User: How can a small helical binder grip a surface that mixes exposed leucines with arginines and polar hydroxyls? The target is a MarR family DNA-binding transcriptional regulator from Kibdelosporangium aridum.

Target sequence: MAMTHAGNREPLRPHAADREFNAHALRILDGLRGFGADYTEITRRFAAHLGLHSTDAAALVEILYAEDQGEPLSPTQLSERLALTTGATTNLLNRLERQGHIERSREHVDRRKVTIRTSDQIEEPAREFFGAFSSQMEELVSAYEPEELERFEGFLLGLRRILRGL

Starting minibinder, 84 residues: SEQDIKHVMNFLASLQAIKMIQHIEYAREELEENEDSEDAEALREKIAEYKAILQAAYDILESLKDDVPVDEDLLAEAEEVINS

Predicted structure:
Amino acid sequence: MAMTHAGNREPLRPHAADREFNAHALRILDGLRGFGADYTEITRRFAAHLGLHSTDAAALVEILYAEDQGEPLSPTQLSERLALTTGATTNLLNRLERQGHIERSREHVDRRKVTIRTSDQIEEPAREFFGAFSSQMEELVSAYEPEELERFEGFLLGLRRILRGL
Amino acid sequence: SEQDIKHVMNFLASLQAIKMIQHIEYAREELEENEDSEDAEALREKIAEYKAILQAAYDILESLKDDVPVDEDLLAEAEEVINS
């Protein structure tokens, strides 16, 4: 065929055939890297807010998040989340319990299983610290149409599938 | 393309370095807090393991910094953690 059928389109820029990332992909990757760095810094700031070591704050964040999801952590799960030994995690939990920051419970049908929850002592400072984030997030999200947010959600799910397949 | 591969390597190695720095921080804090030595050797072994992974990520990032926009602050932090 001597002539292309795609004369009505932008010739010379078919992304599917191009071996190079476009500028948007590069900026997205850089943004995700930066988000990763910023995310780890939030734990240090929360620790400073509570007057605790970063490891203690990290444990509390994991415990709070698991509570919020309705699936409180076991000590073994916490050890895995923090990448510590089980012995170190036990010492950390004992320290946090002595300080009144956490409570352990045997609410599971199997009495040998213990779940971990934060105490009221921690809930108010945590709400104070994270409350500004919630407000700013609501404002950020409100700047977008629902269809735009749906496309962004789809992109994130796709990226997570790629990374999980590594 | 070869350049796209370098950007992906930068992204993955950067995230790995960030994560290893965090793991080392937590393990070091627990080692310092644990006056009993029951878990001290296990924690030192984990720190050594995490440093080896961080070194590998650092070497990748250092090799890329003339080709892609590597985070120089991350490189400096990684180097400090490796040598401390």
């Amino acid at each position: 065929m001597a002539m292309t059928h795609a004369g009505n389109r932008e010739p010379l820029r078919p992304h599917a055939a191009d071996r190079e990332f476009n500028a948007h992909a590069l900026r997205i990757l850089d943004g995700l890297r930066g988000f990763g760095a910023d995310y780890t810094e939030i734990t240090r700031r929360f620790a400073a807010h509570l007057g605790l070591h970063s490891t203690d704050a990290a444990a509390l964040v994991e415990i709070l998040y698991a509570e919020d999801q309705g699936e409180p952590l076991s000590p073994t799960q916490l050890s895995e989340r923090l990448a510590l030994t089980t012995g170190a995690t036990t010492n950390l939990l004992n320290r946090l319990e002595r300080q009144g920051h956490i409570e352990r419970s045997r609410e599971h049908v199997d009495r040998r299983k213990v779940t971990i929850r934060t105490s009221d002592q921690i809930e108010e400072p945590a709400r104070e610290f994270f409350g500004a984030f919630s407000s700013q997030m609501e404002e950020l999200v409100s700047a977008y149409e629902p269809e735009e947010l749906e496309r962004f959600e789809g992109f994130l799910l796709g990226l997570r599938r790629i990374l999980r397949g590594l | 393309s070869e350049q796209d591969i370098k950007h992906v390597m930068n992204f993955l190695a950067s995230l790995q370095a960030i994560k290893m720095i965090q793991h080392i921080e937590y393990a070091r804090e627990e080692l310092e807090e644990n006056e009993d030595s029951e878990d001290a050797e296990a924690l030192r072994e984990k720190i050594a393991e995490y440093k080896a992974i961080l070194q590998a990520a650092y070497d990748i990032l250092e090799s890329l910094k003339d080709d892609v926009p590597v985070d120089e602050d991350l490189l400096a932090e990684a180097e400090e953690v490796i040598n401390s």

Reply: It has to cover nonpolar patches while giving partners to the polar groups it buries. The binder's first helix runs along the site, with its second helix and connecting loop alongside. All structures and outcomes here are computed, with no experimental confirmation. Each mutant is compared with the parent, the best design so far.

User: What's the likely effect of Y26G+E29D?

Reply: Likely a large loss in binding. In the parent's first helix, Y26 rests against target S54, T55 and A58, while E29 hydrogen-bonds to T55 and the backbone of both S54 and T55. The mutant has no reliable placement. Glycine removes the ring and aspartate shortens the acid's reach, so either swap could be responsible.

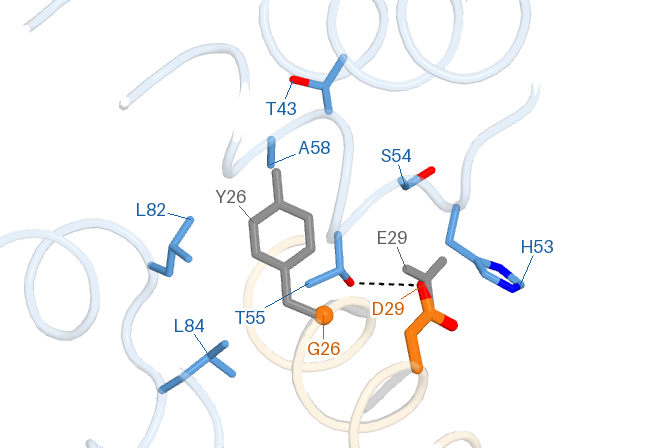
Y26G+E29D near target S54, T55 and A58, with old side chains gray, new ones orange and target residues blue. In every panel, a dashed line is a polar contact in that particular model; the discussion ignores those that don't recur across predictions.

User: Does E29L hold onto the target as well as the parent?

Reply: No, it is predicted to hold less well. Leucine only grazes target S54 and T55 and cannot make glutamate's hydrogen bonds, which suggests this spot needs an acceptor.

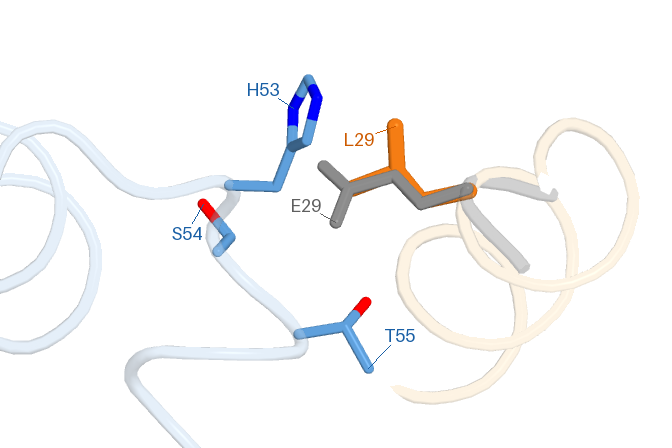
E29L beside target H53, S54 and T55.

User: Does L15F+E29K damage the interface?

Reply: Yes, binding likely suffers badly, and no dependable complex emerges. Binder L15 only brushes target L32, R33 and G36. Phenylalanine adds bulk there, while lysine cannot accept E29's hydrogen bonds. Their effects can't be separated.

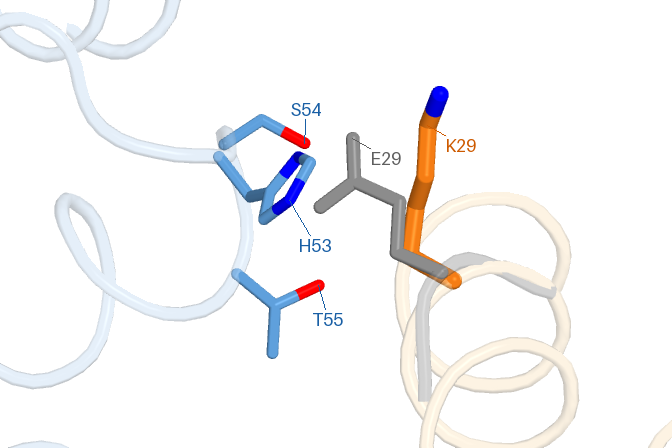
E29K beside target H53, S54 and T55.

User: True or false: D71E weakens the binder.

Reply: False; predicted binding barely shifts. The longer acid loses this loop's salt bridge to target R33, so that pairing seems dispensable.

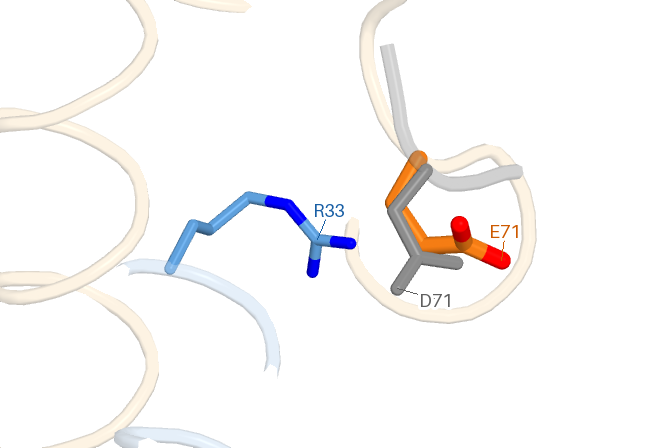
D71E beside target R33.

User: E29R+E30K: keep or toss?

Reply: Toss; modelled binding worsens sharply, with no trustworthy placement. Binder E30 lies against target T55, L84 and L92, pairing with R95 but sitting near the acidic D56. Two positive charges may repel R95, and arginine cannot replace E29 as an acceptor.

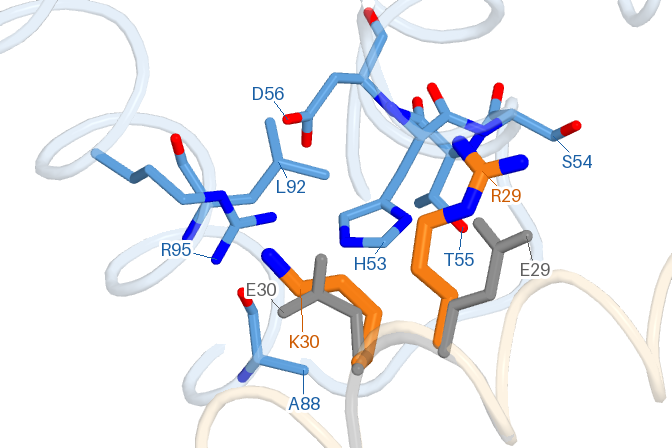
E29R+E30K laid onto the parent's pose, near target T55, D56 and R95.

User: What should I expect from E29M+Y50I?

Reply: Likely a loss in binding. Methionine touches target H53 and S54 but gives up E29's hydrogen bonds. In the second helix, isoleucine loses Y50's bond to the backbone of target A83 and hardly reaches it. Both may contribute.

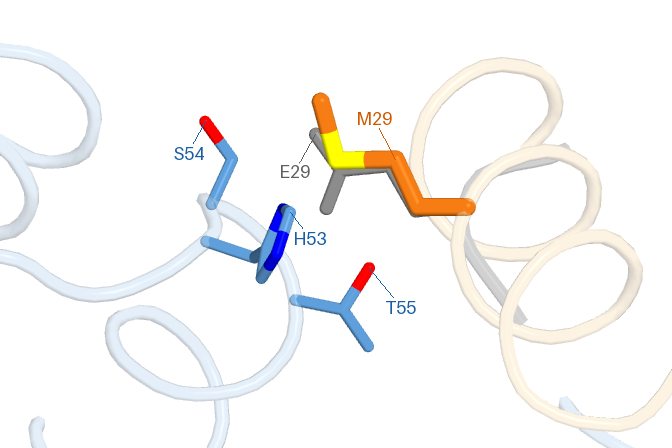
E29M beside target H53, S54 and T55.

User: Does N34E+Y50F hold on as well as the parent?

Reply: Yes, about as well in the prediction. Loop residue 34 goes from grazing target N91 to hydrogen-bonding with it, while phenylalanine loses the bond to target A83 but still leans on it. Either the hydroxyl matters little or the changes offset each other. The parent stays.

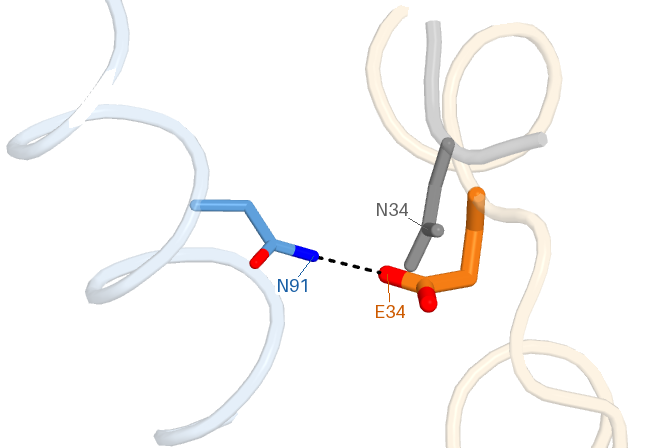
N34E beside target N91.

User: Is L12I harmful to the interface?

Reply: No, binding likely holds. Isoleucine loses this first-helix position's contact with target L166, which apparently contributes little.

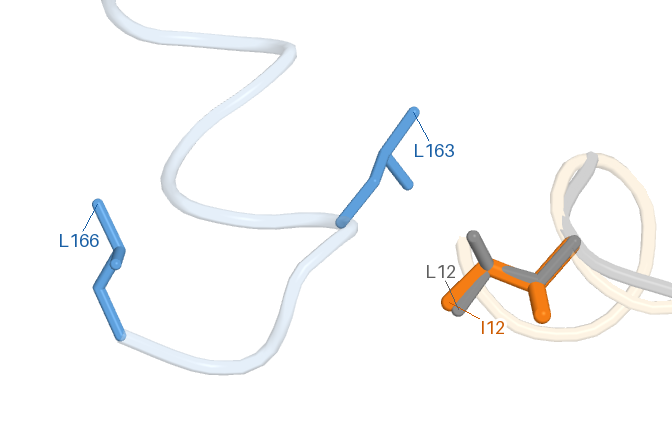
L12I near target L163 and L166.

User: True or false: E30M+A42E makes a weaker binder.

Reply: False, it is predicted to be stronger, and becomes the parent. M30 keeps the contacts with target T55, L84 and L92, adds A88 and removes the charge beside D56, which plausibly suits this largely nonpolar patch. Binder E33 takes over the pairing with target R95. In the second helix, E42 meets target T85, which alanine scarcely reached, so the credit may be shared.

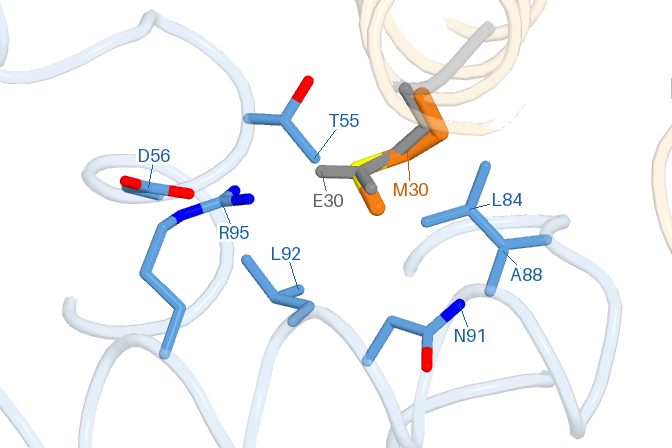
E30M among target T55, D56, L84, A88, L92 and R95.

User: Keep or toss A27V+E33D?

Reply: Toss; predicted binding falls steeply. Both swaps sit in the first helix. Valine, like alanine, only skims target L84, while aspartate keeps the salt bridge to target R95 but loses the hydrogen bond to H53. Binder L43 and K46 also lose contacts with target A88 and L84. These modest changes don't fully explain the drop.

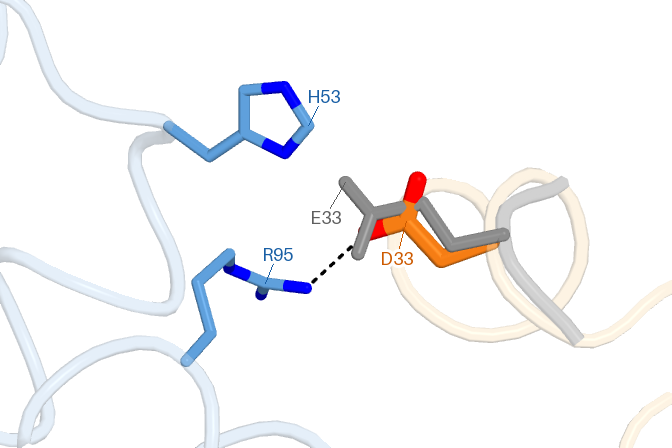
E33D beside target H53 and R95.

User: What is Y26K+L43N likely to do?

Reply: A large loss in binding is likely, and the mutant's placement is uncertain. Lysine replaces the ring against target S54, T55 and A58, while asparagine replaces a second-helix leucine against target T85 and A88. Both trade a broad or greasy surface for polarity, a plausible cost.

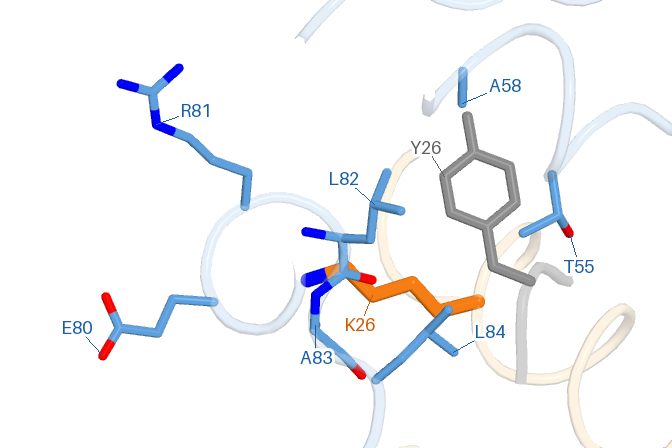
Y26K laid onto the parent's pose, near target T55, A58 and L82.

User: Does E77A hold on as well as the parent?

Reply: Yes, just as well, as modelled. The third helix loses its salt bridge to target R44, perhaps cheaply because binder E25 also pairs with that arginine.

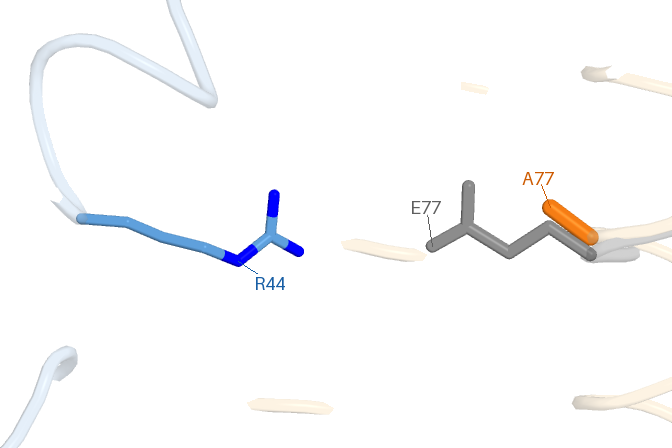
E77A near target R44.

User: Does H23Y+E33S damage the interface?

Reply: No, it likely benefits binding, and becomes the parent. In the first helix, the larger Y23 covers target L82 as well as A83. S33 hydrogen-bonds to target R95, replacing glutamate's salt bridge there and its bond to H53. Binder Q22 also gains target T40. Extra nonpolar contact may help, though neither swap is isolated.

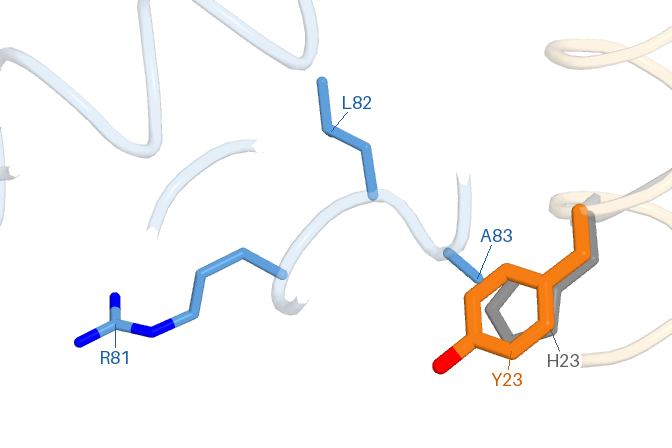
H23Y beside target R81, L82 and A83.

User: True or false: E25P weakens the binder.

Reply: True, predicted binding is weaker. Proline loses E25's salt bridge to target R44 and hydrogen bond to S54. It may also distort the first helix, since binder F11 and Y26 lose contact with target R33 and L82, respectively.

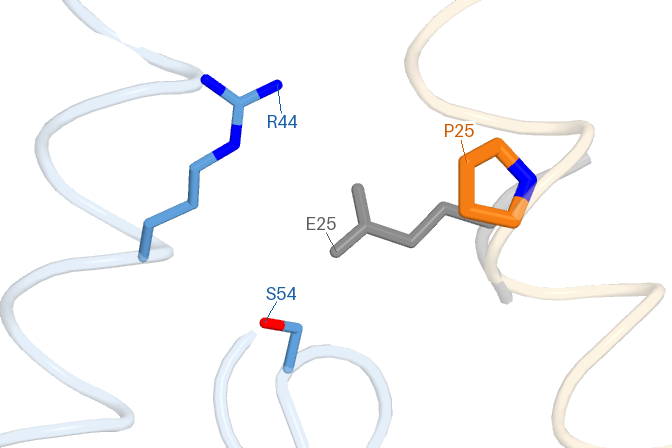
E25P near target R44 and S54.

User: Q16M+M30E: keep or toss?

Reply: Toss; computed binding worsens. Binder position 16 has no lasting target contact either way, so position 30 is the likelier cause. Glutamate regains target R95 but again sits near D56, while binder E29 and S33 lose their links to R95. That fits a preference for an uncharged residue here.

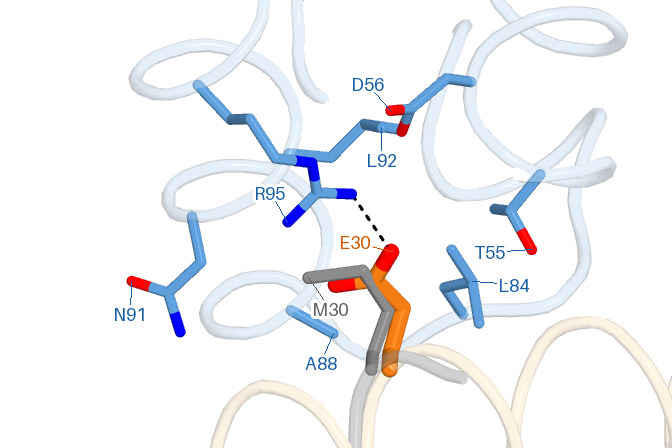
M30E among target T55, D56, L84, L92 and R95.

User: What's the likely effect of S37L?

Reply: Likely a gain in binding, making this the parent. The loop serine has no consistent target contact, whereas leucine lies across target G87, A88 and N91. Binder D39 also gains hydrogen bonds to target T85 and the G87 backbone, though L43 leaves target A88. Small target residues probably leave room for leucine to seat the loop.

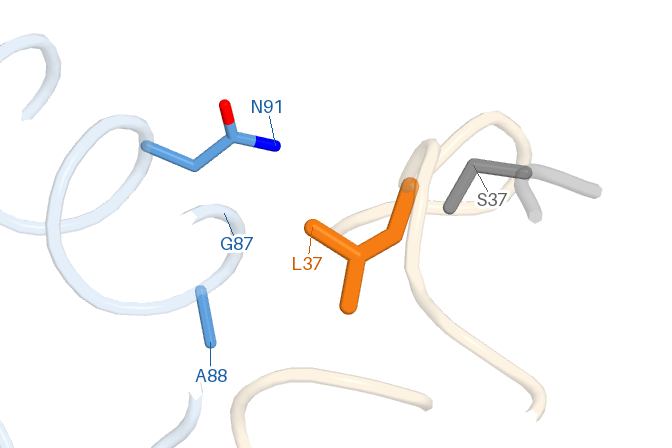
S37L beside target G87, A88 and N91.

User: Does Q16M+I18F hold on as well as the parent?

Reply: Yes, predicted binding is about equal, so the parent stays. M16 makes no lasting target contact, and F18 covers the same target G36 and A37 as isoleucine. The extra bulk seems tolerated but finds no new partner.

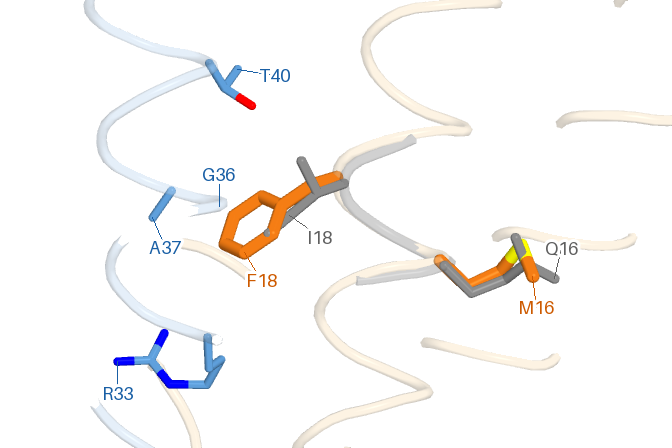
Q16M+I18F near target R33, G36, A37 and T40.

User: Does Y26T+L43S harm the interface?

Reply: Yes, binding likely suffers greatly, with no credible complex. In the parent, Y26 spans target T55, A58 and L82, and L43 touches target T85. Smaller polar side chains would probably leave gaps, but either swap could be the cause.

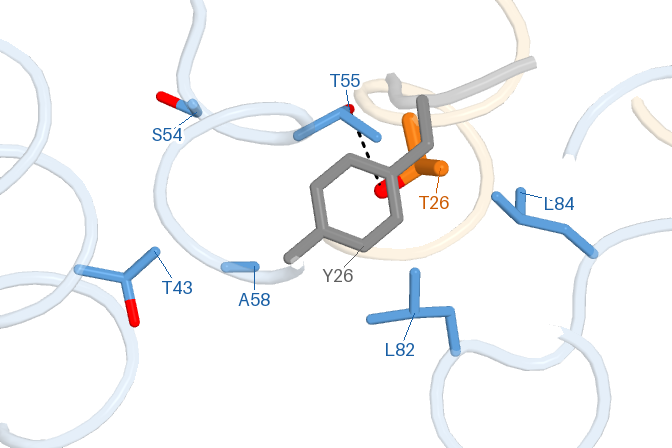
Y26T near target T55, A58 and L82.

User: Which design comes out best, and what does this target want?

Reply: The best carries H23Y+E30M+E33S+S37L+A42E. Its modelled interface is confident, and its predicted binding is far better than the start's.

Final sequence: SEQDIKHVMNFLASLQAIKMIQYIEYAREMLESNEDLEDAEELREKIAEYKAILQAAYDILESLKDDVPVDEDLLAEAEEVINS

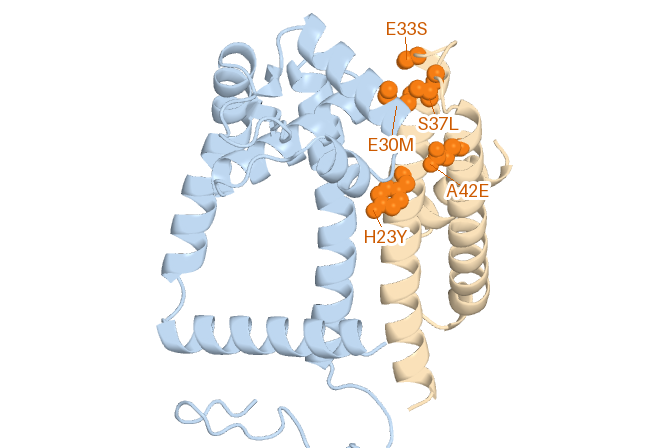
The final complex, with the target pale blue, the binder pale orange and side chains that differ from the start as orange spheres.

The predictions favor a polar anchor surrounded by nonpolar contacts. Binder E29 supplies acceptors near target H53 and T55, and E25 pairs with target R44 and S54. Around them, the favored binder has an aromatic Y26 over target T55, A58 and L82, an uncharged M30 against target L84 and L92, and a loop leucine at 37 over target G87 and A88. Y23, S33 and E42 belong to improved mutants, though their individual worth is unresolved. Binder F11 covers target L29 and L32 but is never varied.

The predictions argue against losing the acid at binder position 29, proline at 25 and an acid at 30 beside target D56. Every mutant lacking Y26 fares far worse, although each carries a second swap, sometimes a polar replacement for L43. The contacts of binder L12, D71 and E77 each appear expendable.